Interviewer: The target is 3-deoxy-D-manno-octulosonic acid kinase from Alcaligenes: MNVTSETVFSLPGGGTLLAPELVDQLDLNPDALQAWFEATSYGDQASKVGQGGRQAAWFVNGPFGQAVLRHYRRGGLVARFNESAYLWQGASRTRSWREFQVMSYLYNKGLAVPKVLAGAWWQQGFWYHAALISQRVPNVQPLALSLDRASPEAVAHEIVRMHQFEVWHADLNAYNILLDANDKVWLIDFDRARQGPVSPAQALGNVQRLRRSLLKVCGPRGDQWWEQMFSAYHRETQR

The starting design is a minibinder of 74 residues: MKVKNLKDYEEALKEFKKEMKEYKKKAKNPKELMDDYNSLFDKYEDYFEDDEEFYDAFQDEANKLLLELLKEFD

Co-folded model of the target and the binder:
Amino acid sequence: MNVTSETVFSLPGGGTLLAPELVDQLDLNPDALQAWFEATSYGDQASKVGQGGRQAAWFVNGPFGQAVLRHYRRGGLVARFNESAYLWQGASRTRSWREFQVMSYLYNKGLAVPKVLAGAWWQQGFWYHAALISQRVPNVQPLALSLDRASPEAVAHEIVRMHQFEVWHADLNAYNILLDANDKVWLIDFDRARQGPVSPAQALGNVQRLRRSLLKVCGPRGDQWWEQMFSAYHRETQR
Amino acid sequence: MKVKNLKDYEEALKEFKKEMKEYKKKAKNPKELMDDYNSLFDKYEDYFEDDEEFYDAFQDEANKLLLELLKEFD
Repeated sequence: MNVTSETVFSLPGGGTLLAPELVDQLDLNPDALQAWFEATSYGDQASKVGQGGRQAAWFVNGPFGQAVLRHYRRGGLVARFNESAYLWQGASRTRSWREFQVMSYLYNKGLAVPKVLAGAWWQQGFWYHAALISQRVPNVQPLALSLDRASPEAVAHEIVRMHQFEVWHADLNAYNILLDANDKVWLIDFDRARQGPVSPAQALGNVQRLRRSLLKVCGPRGDQWWEQMFSAYHRETQR
Repeated sequence: MKVKNLKDYEEALKEFKKEMKEYKKKAKNPKELMDDYNSLFDKYEDYFEDDEEFYDAFQDEANKLLLELLKEFD
């Protein structure tokens, strides 16, 4: 049985992966695709995502529907000078390729993650820039703002499933867990996520990162909520 | 201290491990150790603001150490 190779669609100076359903229904010439990754191309159909996060993100409404367009940026002090430029090591080693693959995989496994629509890169010499387009989940709030209605058991369950699907999240914080209007839990932001068996130490690392985030943004209430979530996580992973 | 190279990374990790082992000696239960770990991790996190790769490597080693020390309670 052969593994299907990824089809790369051309961009001016780069390439993109696309969700399969977009391939037959949309204009795929390089200039048209390039416009998808430029917020100014949407006119009044783009609005900047709040003031949170270090990633440049836009809500957009395009031919693929309601989506989030995100341009990759590095964190920390180095980010202040070259925050959007990454060392080129081939298309499949780009942030956007890797995140597209992880999100597509998780989505197809039935984990509650946004459907990824496109993952693009542009190479300039030894460097590249990248962007991702994913389906917008309507009417969501981060866990940080919805503790009163957030089920610790429901959040623990999604994290356990992510680990059982052999995915480790690089920054599992209270803003990367969302609740929708029906209290369904969503996991987002799989930048730098890793695929492969998740060791007990890695699993502990994910839930401890979430604890630090909840303490920082929600104080003692966040820590109390986290203890219930960790208990549920532990019960579900005991076999 | 800011971690700029492999030698800085190794020194920071060594100091972190030393401090964690001292916390383990004083901790009465796993919860106290986990509280101390989170506080100590926050302190060291600032050392790696400039390098995602060193941060990820440090995080991996720190999580392994925490799990190892937690197992020593029973």

How does it sit on the kinase?

Designer: Its second and third helices lie against an arginine-rich surface. Binder residues Asp35, Glu52, Asp56 and Asp60 form salt bridges with the target's Arg211, Arg95, Arg192 and Arg194, respectively, while binder Leu66 and Leu67 rest on the target helix that carries Leu204. All the structures here are computed models, and every binding outcome is a prediction drawn from them, not a measurement.

Interviewer: Would isoleucine in place of the binder's Asn38 be worth keeping?

Designer: No, predicted binding declines sharply. Asn38, on the second helix, hydrogen-bonds to target Gln208 and lies against Arg212. With isoleucine, the binder has no reliable placement, perhaps because a branched hydrocarbon offers these polar neighbours no hydrogen bond.

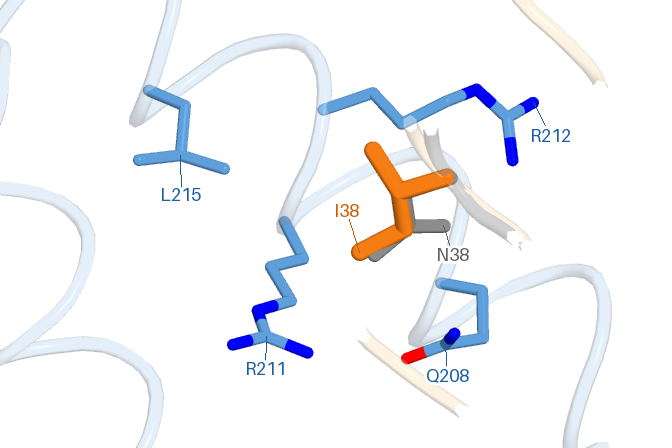
Isoleucine in place of Asn38 near target Gln208, Arg211 and Arg212, with the old side chain gray, the new one orange and target residues blue. The close-ups each come from a single predicted structure, whose polar contacts are dashed; a bond that most other predictions lack is treated as absent in the text.

Interviewer: Would you expect aspartate in place of Glu52 to destabilise the complex?

Designer: No, predicted stability stays about the same. The shorter acid keeps this third-helix position's salt bridge to target Arg95 and also touches Arg192, so either length seems to serve. The parent sequence, meaning the best design so far, keeps glutamate.

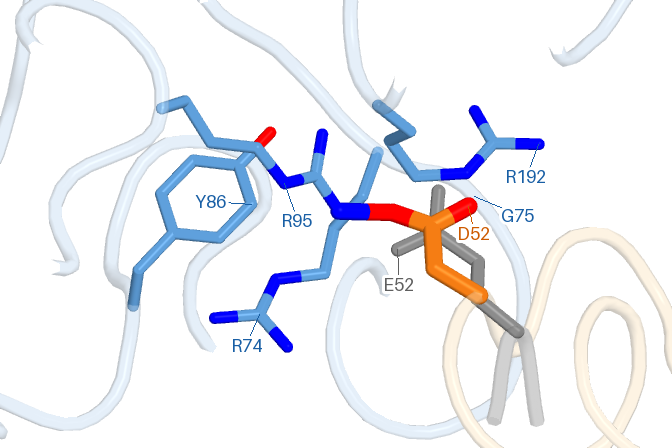
Aspartate in place of Glu52, with target Arg74, Arg95 and Arg192.

Interviewer: Assume glutamine in place of Glu52 and arginine in place of Asp60. Is binding predicted to drop?

Designer: Yes, steeply, and no dependable arrangement emerges. These acids pair with target Arg95 and Arg194. Glutamine removes one charge and arginine reverses the other, plausibly trading attraction for repulsion, though their effects cannot be separated.

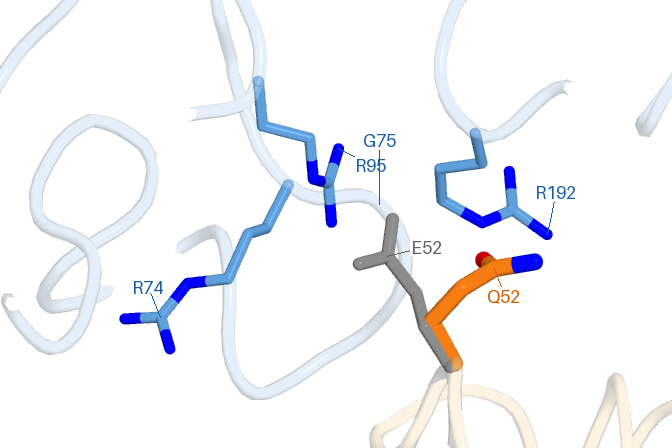
Glutamine in place of Glu52, with target Arg74, Arg95 and Arg192.

Interviewer: How would you characterise the impact of histidine in place of Asp56 on the bound state?

Designer: The modelled bound state is greatly destabilised. Asp56, on the third helix, forms a salt bridge with target Arg192. Histidine is bulkier and mostly neutral, which may be why this variant finds no convincing fit.

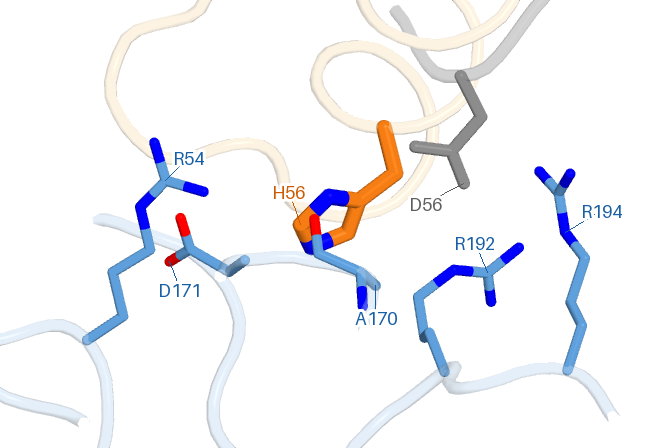
Histidine in place of Asp56, with target Ala170, Arg192 and Arg194.

Interviewer: Would valine in place of Asp50, with alanine in place of Leu66, make a stronger or weaker candidate?

Designer: Much weaker, by prediction. Asp50, in a binder loop, touches target Val78, while Leu66 lies against target Leu204 and Gln208. With both replaced, the binder's position becomes uncertain, and this variant alone cannot say which change is responsible.

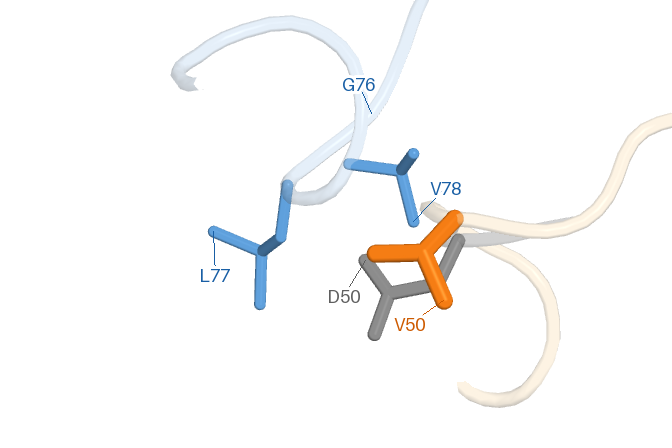
Valine in place of Asp50, with target Gly76, Leu77 and Val78.

Interviewer: Would alanine in place of Leu66 be worth adopting by itself?

Designer: No, computed binding again falls a long way, with no trustworthy placement. A methyl group is probably too short to reach target Leu204 or Gln208. This change is enough to cause a large loss, leaving the effect of valine at binder position 50 unknown.

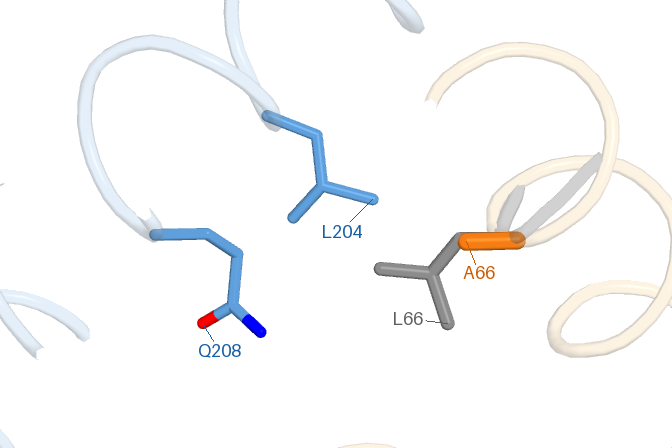
Alanine in place of Leu66, with target Leu204 and Gln208.

Interviewer: Would leucines in place of both Phe41 and Asp42 destabilise the complex?

Designer: Yes, severely in the prediction. On the second helix, Phe41 rests against target Arg212, and Asp42 grazes Arg212 and Lys216. The variant has no well-defined fit. Losing an aromatic face against arginine could matter, as could losing an acid near positive charges.

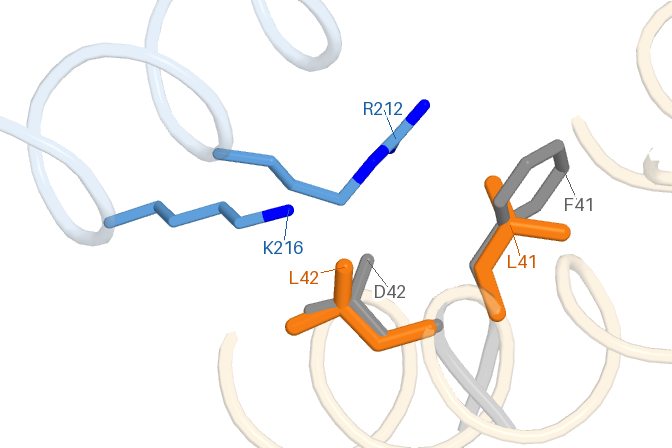
Leucines in place of Phe41 and Asp42, with target Arg212 and Lys216.

Interviewer: Suppose tyrosine goes in place of Leu67. Is binding predicted to drop?

Designer: No, it is predicted to rise, and this variant becomes the parent sequence. Tyrosine meets the same target residues as leucine: Pro200, Ala201 and Leu204. Its broad ring may cover that nonpolar patch more fully, although the contacts alone do not explain the gain.

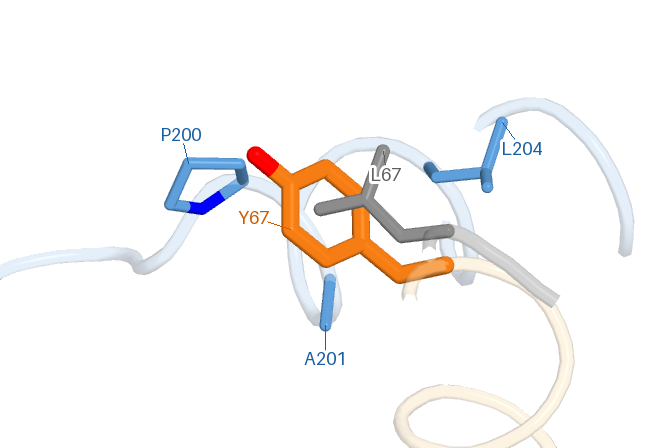
Tyrosine in place of Leu67, with target Pro200, Ala201 and Leu204.

Interviewer: What does aspartate in place of Asn38 do to the bound state?

Designer: It stabilises the modelled complex, so Asp38 joins Tyr67 in the parent sequence. Just before this change, Asn38 only leans on target Arg212. Aspartate keeps that contact, hydrogen-bonds to Gln208 and forms a salt bridge with Arg211, apparently supplying a useful charge in nearly the same shape. Binder Tyr37 and Leu70 also settle against target Gln208 and Leu204, respectively.

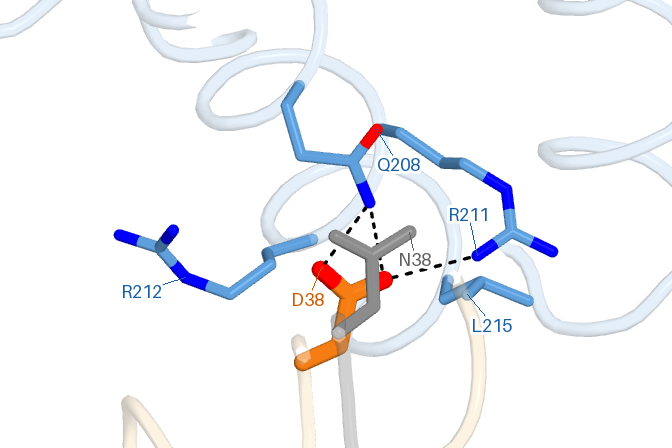
Aspartate in place of Asn38, with target Gln208, Arg211 and Arg212.

Interviewer: Is a variant with leucine in place of Glu52 and aspartate in place of Glu53 stronger or weaker?

Designer: Weaker, the prediction suggests. Glu52 touches target Arg74 and pairs with Arg95, whereas leucine just rests on Arg192. Binder position 53 has no lasting contact either way, so the lost salt bridge is the likelier cause, though it is not isolated.

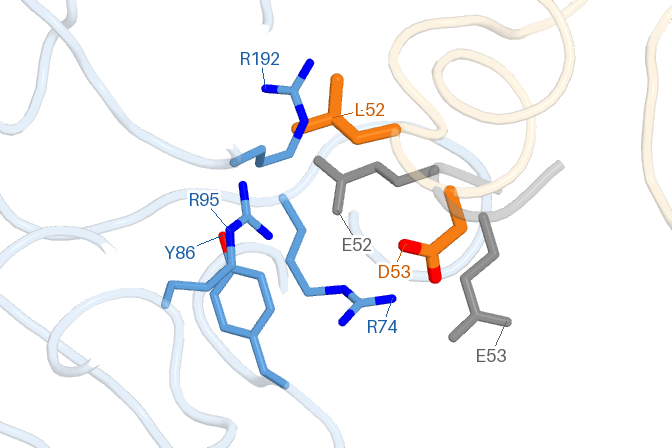
Leucine in place of Glu52 and aspartate in place of Glu53, with target Arg74, Arg95 and Arg192.

Interviewer: Would arginine in place of Lys21 be worth keeping?

Designer: Not especially; predicted binding hardly changes. This position is on the binder's first helix, and neither positive side chain holds a contact with the target. Lysine stays.

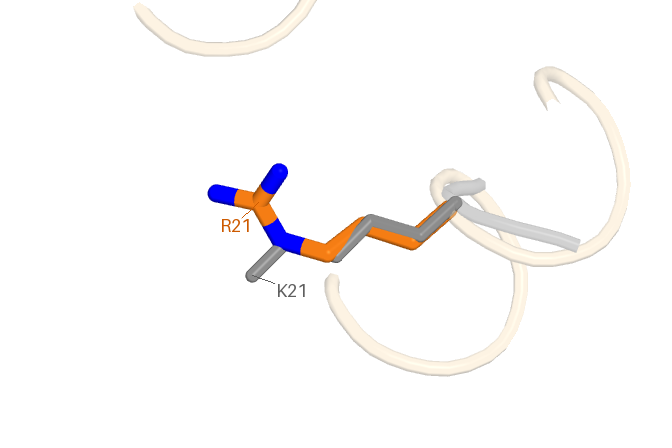
Arginine in place of Lys21, with no target residue close enough to draw.

Interviewer: In the present parent sequence, would you expect histidine in place of Asp56 to destabilise the complex?

Designer: Yes, the predicted loss is large here too. Histidine gives up the salt bridge to target Arg192, instead hydrogen-bonding to that residue's backbone and touching Arg194. The binder shifts, and its Leu70 leaves target Leu204. The new contacts seem a poor substitute for the charge pair.

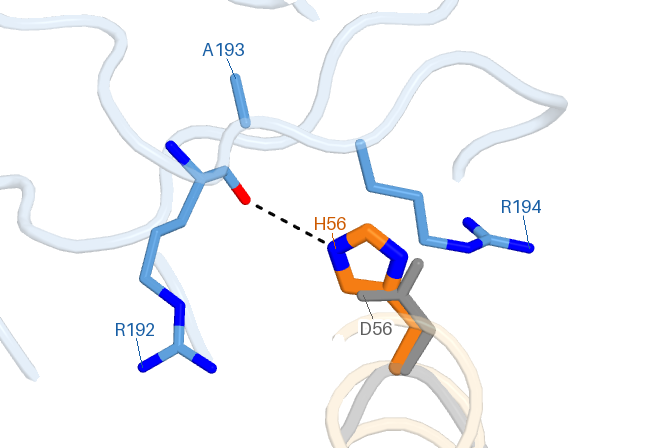
Histidine in place of Asp56, with target Arg192, Ala193 and Arg194.

Interviewer: Assume asparagine in place of Asp51. Does predicted binding drop?

Designer: No, it stays roughly level, and the change is not carried forward. Neither side chain steadily engages the target from this loop. Elsewhere, binder Asp38 gains a salt bridge to target Arg212, while binder Leu70 loses touch with target Leu204.

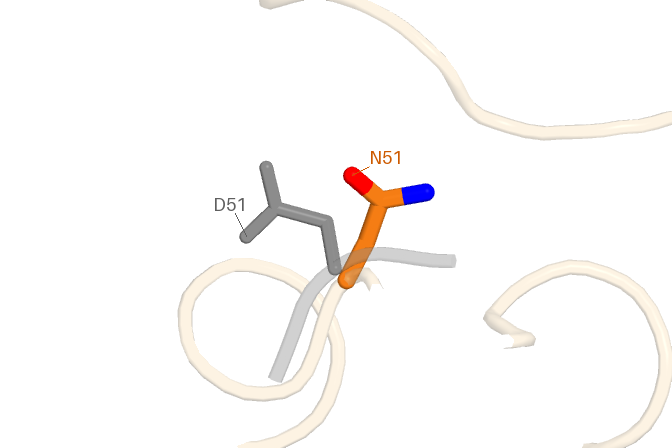
Asparagine in place of Asp51, with no target residue near enough to show.

Interviewer: How do glutamine in place of Tyr55 and threonine in place of Asp56 affect the bound state?

Designer: It is predicted to be destabilised. Glutamine hydrogen-bonds to target Arg192, which Tyr55 only brushes, but threonine loses the salt bridge to that arginine. Binder Glu45 gains a salt bridge to target Arg209, and binder Glu49 reaches target Gly76 and the Leu77 backbone. The missing charge may outweigh these gains, but the two changes share one result.

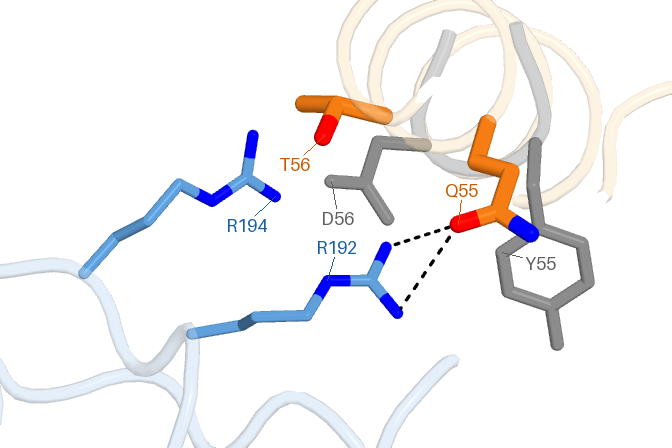
Glutamine in place of Tyr55 and threonine in place of Asp56, with target Arg192 and Arg194.

Interviewer: Would aspartate in place of Glu53, with glutamine in place of Leu66, give a stronger or weaker candidate?

Designer: Stronger, by prediction, and both enter the parent sequence. Glutamine exchanges leucine's packing against target Leu204 and Gln208 for a hydrogen bond to Gln208, using a reach that alanine lacks. Binder Met34 moves from target Trp226 to Phe230, and binder Asp38 adds a salt bridge to target Arg212. Meanwhile, binder Lys31 and Tyr37 lose contact with target Asp223 and Gln208, respectively. Position 53 still has no steady partner, so Gln66 offers the more direct explanation, but the credit belongs to the pair.

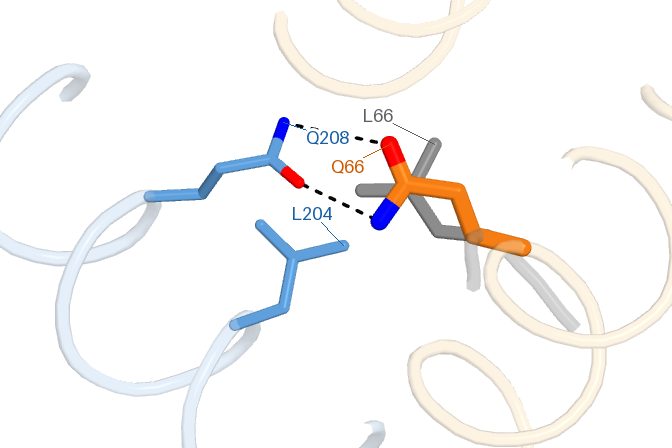
Glutamine in place of Leu66, with target Leu204 and Gln208.

Interviewer: If methionine were adopted in place of Lys64, would it be worth keeping?

Designer: No, expected binding declines sharply, and the binder sits differently. Lys64, on the third helix, only skims target Ala201, and methionine only skims Arg194. Such faint contacts do not explain the loss.

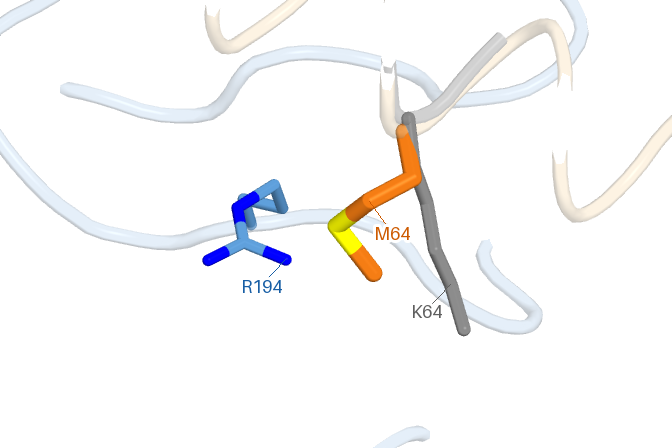
Methionine in place of Lys64, with target Arg194.

Interviewer: Would you expect glutamate in place of Asp38 to destabilise the complex?

Designer: Yes, greatly, according to the prediction. Glutamate keeps the hydrogen bond to target Gln208 and the salt bridge to Arg212, but lies against Arg211 without pairing with its charge. Binder Met34 also loses target Gln208, and binder Asp42 loses its salt bridge to target Arg212. One extra methylene seems enough to upset this network.

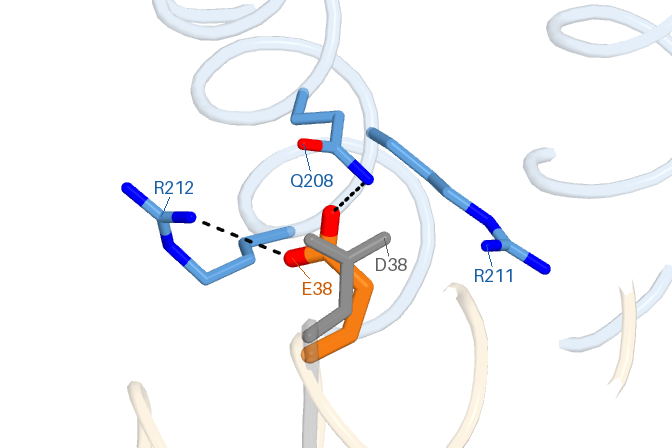
Glutamate in place of Asp38, with target Gln208, Arg211 and Arg212.

Interviewer: Which design comes out best overall?

Designer: The one carrying Asp38, Asp53, Gln66 and Tyr67. Its interface is modelled with confidence, and it is predicted to bind far better than the starting design.

Its sequence is: MKVKNLKDYEEALKEFKKEMKEYKKKAKNPKELMDDYDSLFDKYEDYFEDDEDFYDAFQDEANKLQYELLKEFD

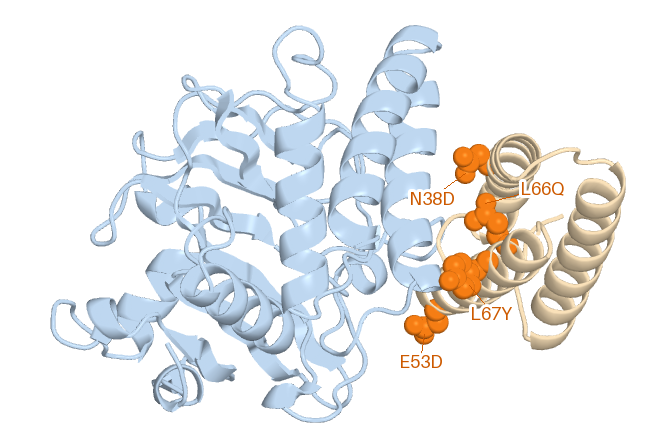
The whole final complex, with the target pale blue, the binder pale orange and side chains that differ from the start as orange spheres.

Interviewer: What does this target want from a binder?

Designer: The predictions favor well-placed acids facing its positive charges. On the binder's second helix, Asp35, Asp38, Asp42 and Glu45 engage the target cluster of Arg211, Arg212 and Lys216, and position 38 does best with short aspartate. On the third helix, position 52 accepts either acid opposite target Arg95, while binder Asp56 and Asp60 pair with target Arg192 and Arg194.

Around those charges, the favored design sets binder Tyr67 on target Pro200 and Ala201, Phe41 on target Arg212, Met34 on target Phe230 and Gln59 on target Trp168. Binder position 66 appears to need enough length to reach target Gln208, as glutamine has.

The predictions argue against replacing the paired acids with neutral or positive residues, putting isoleucine or glutamate at position 38, or trimming position 66 to alanine. They also favor keeping Lys64 over methionine, so a residue with little contact is not necessarily free to change.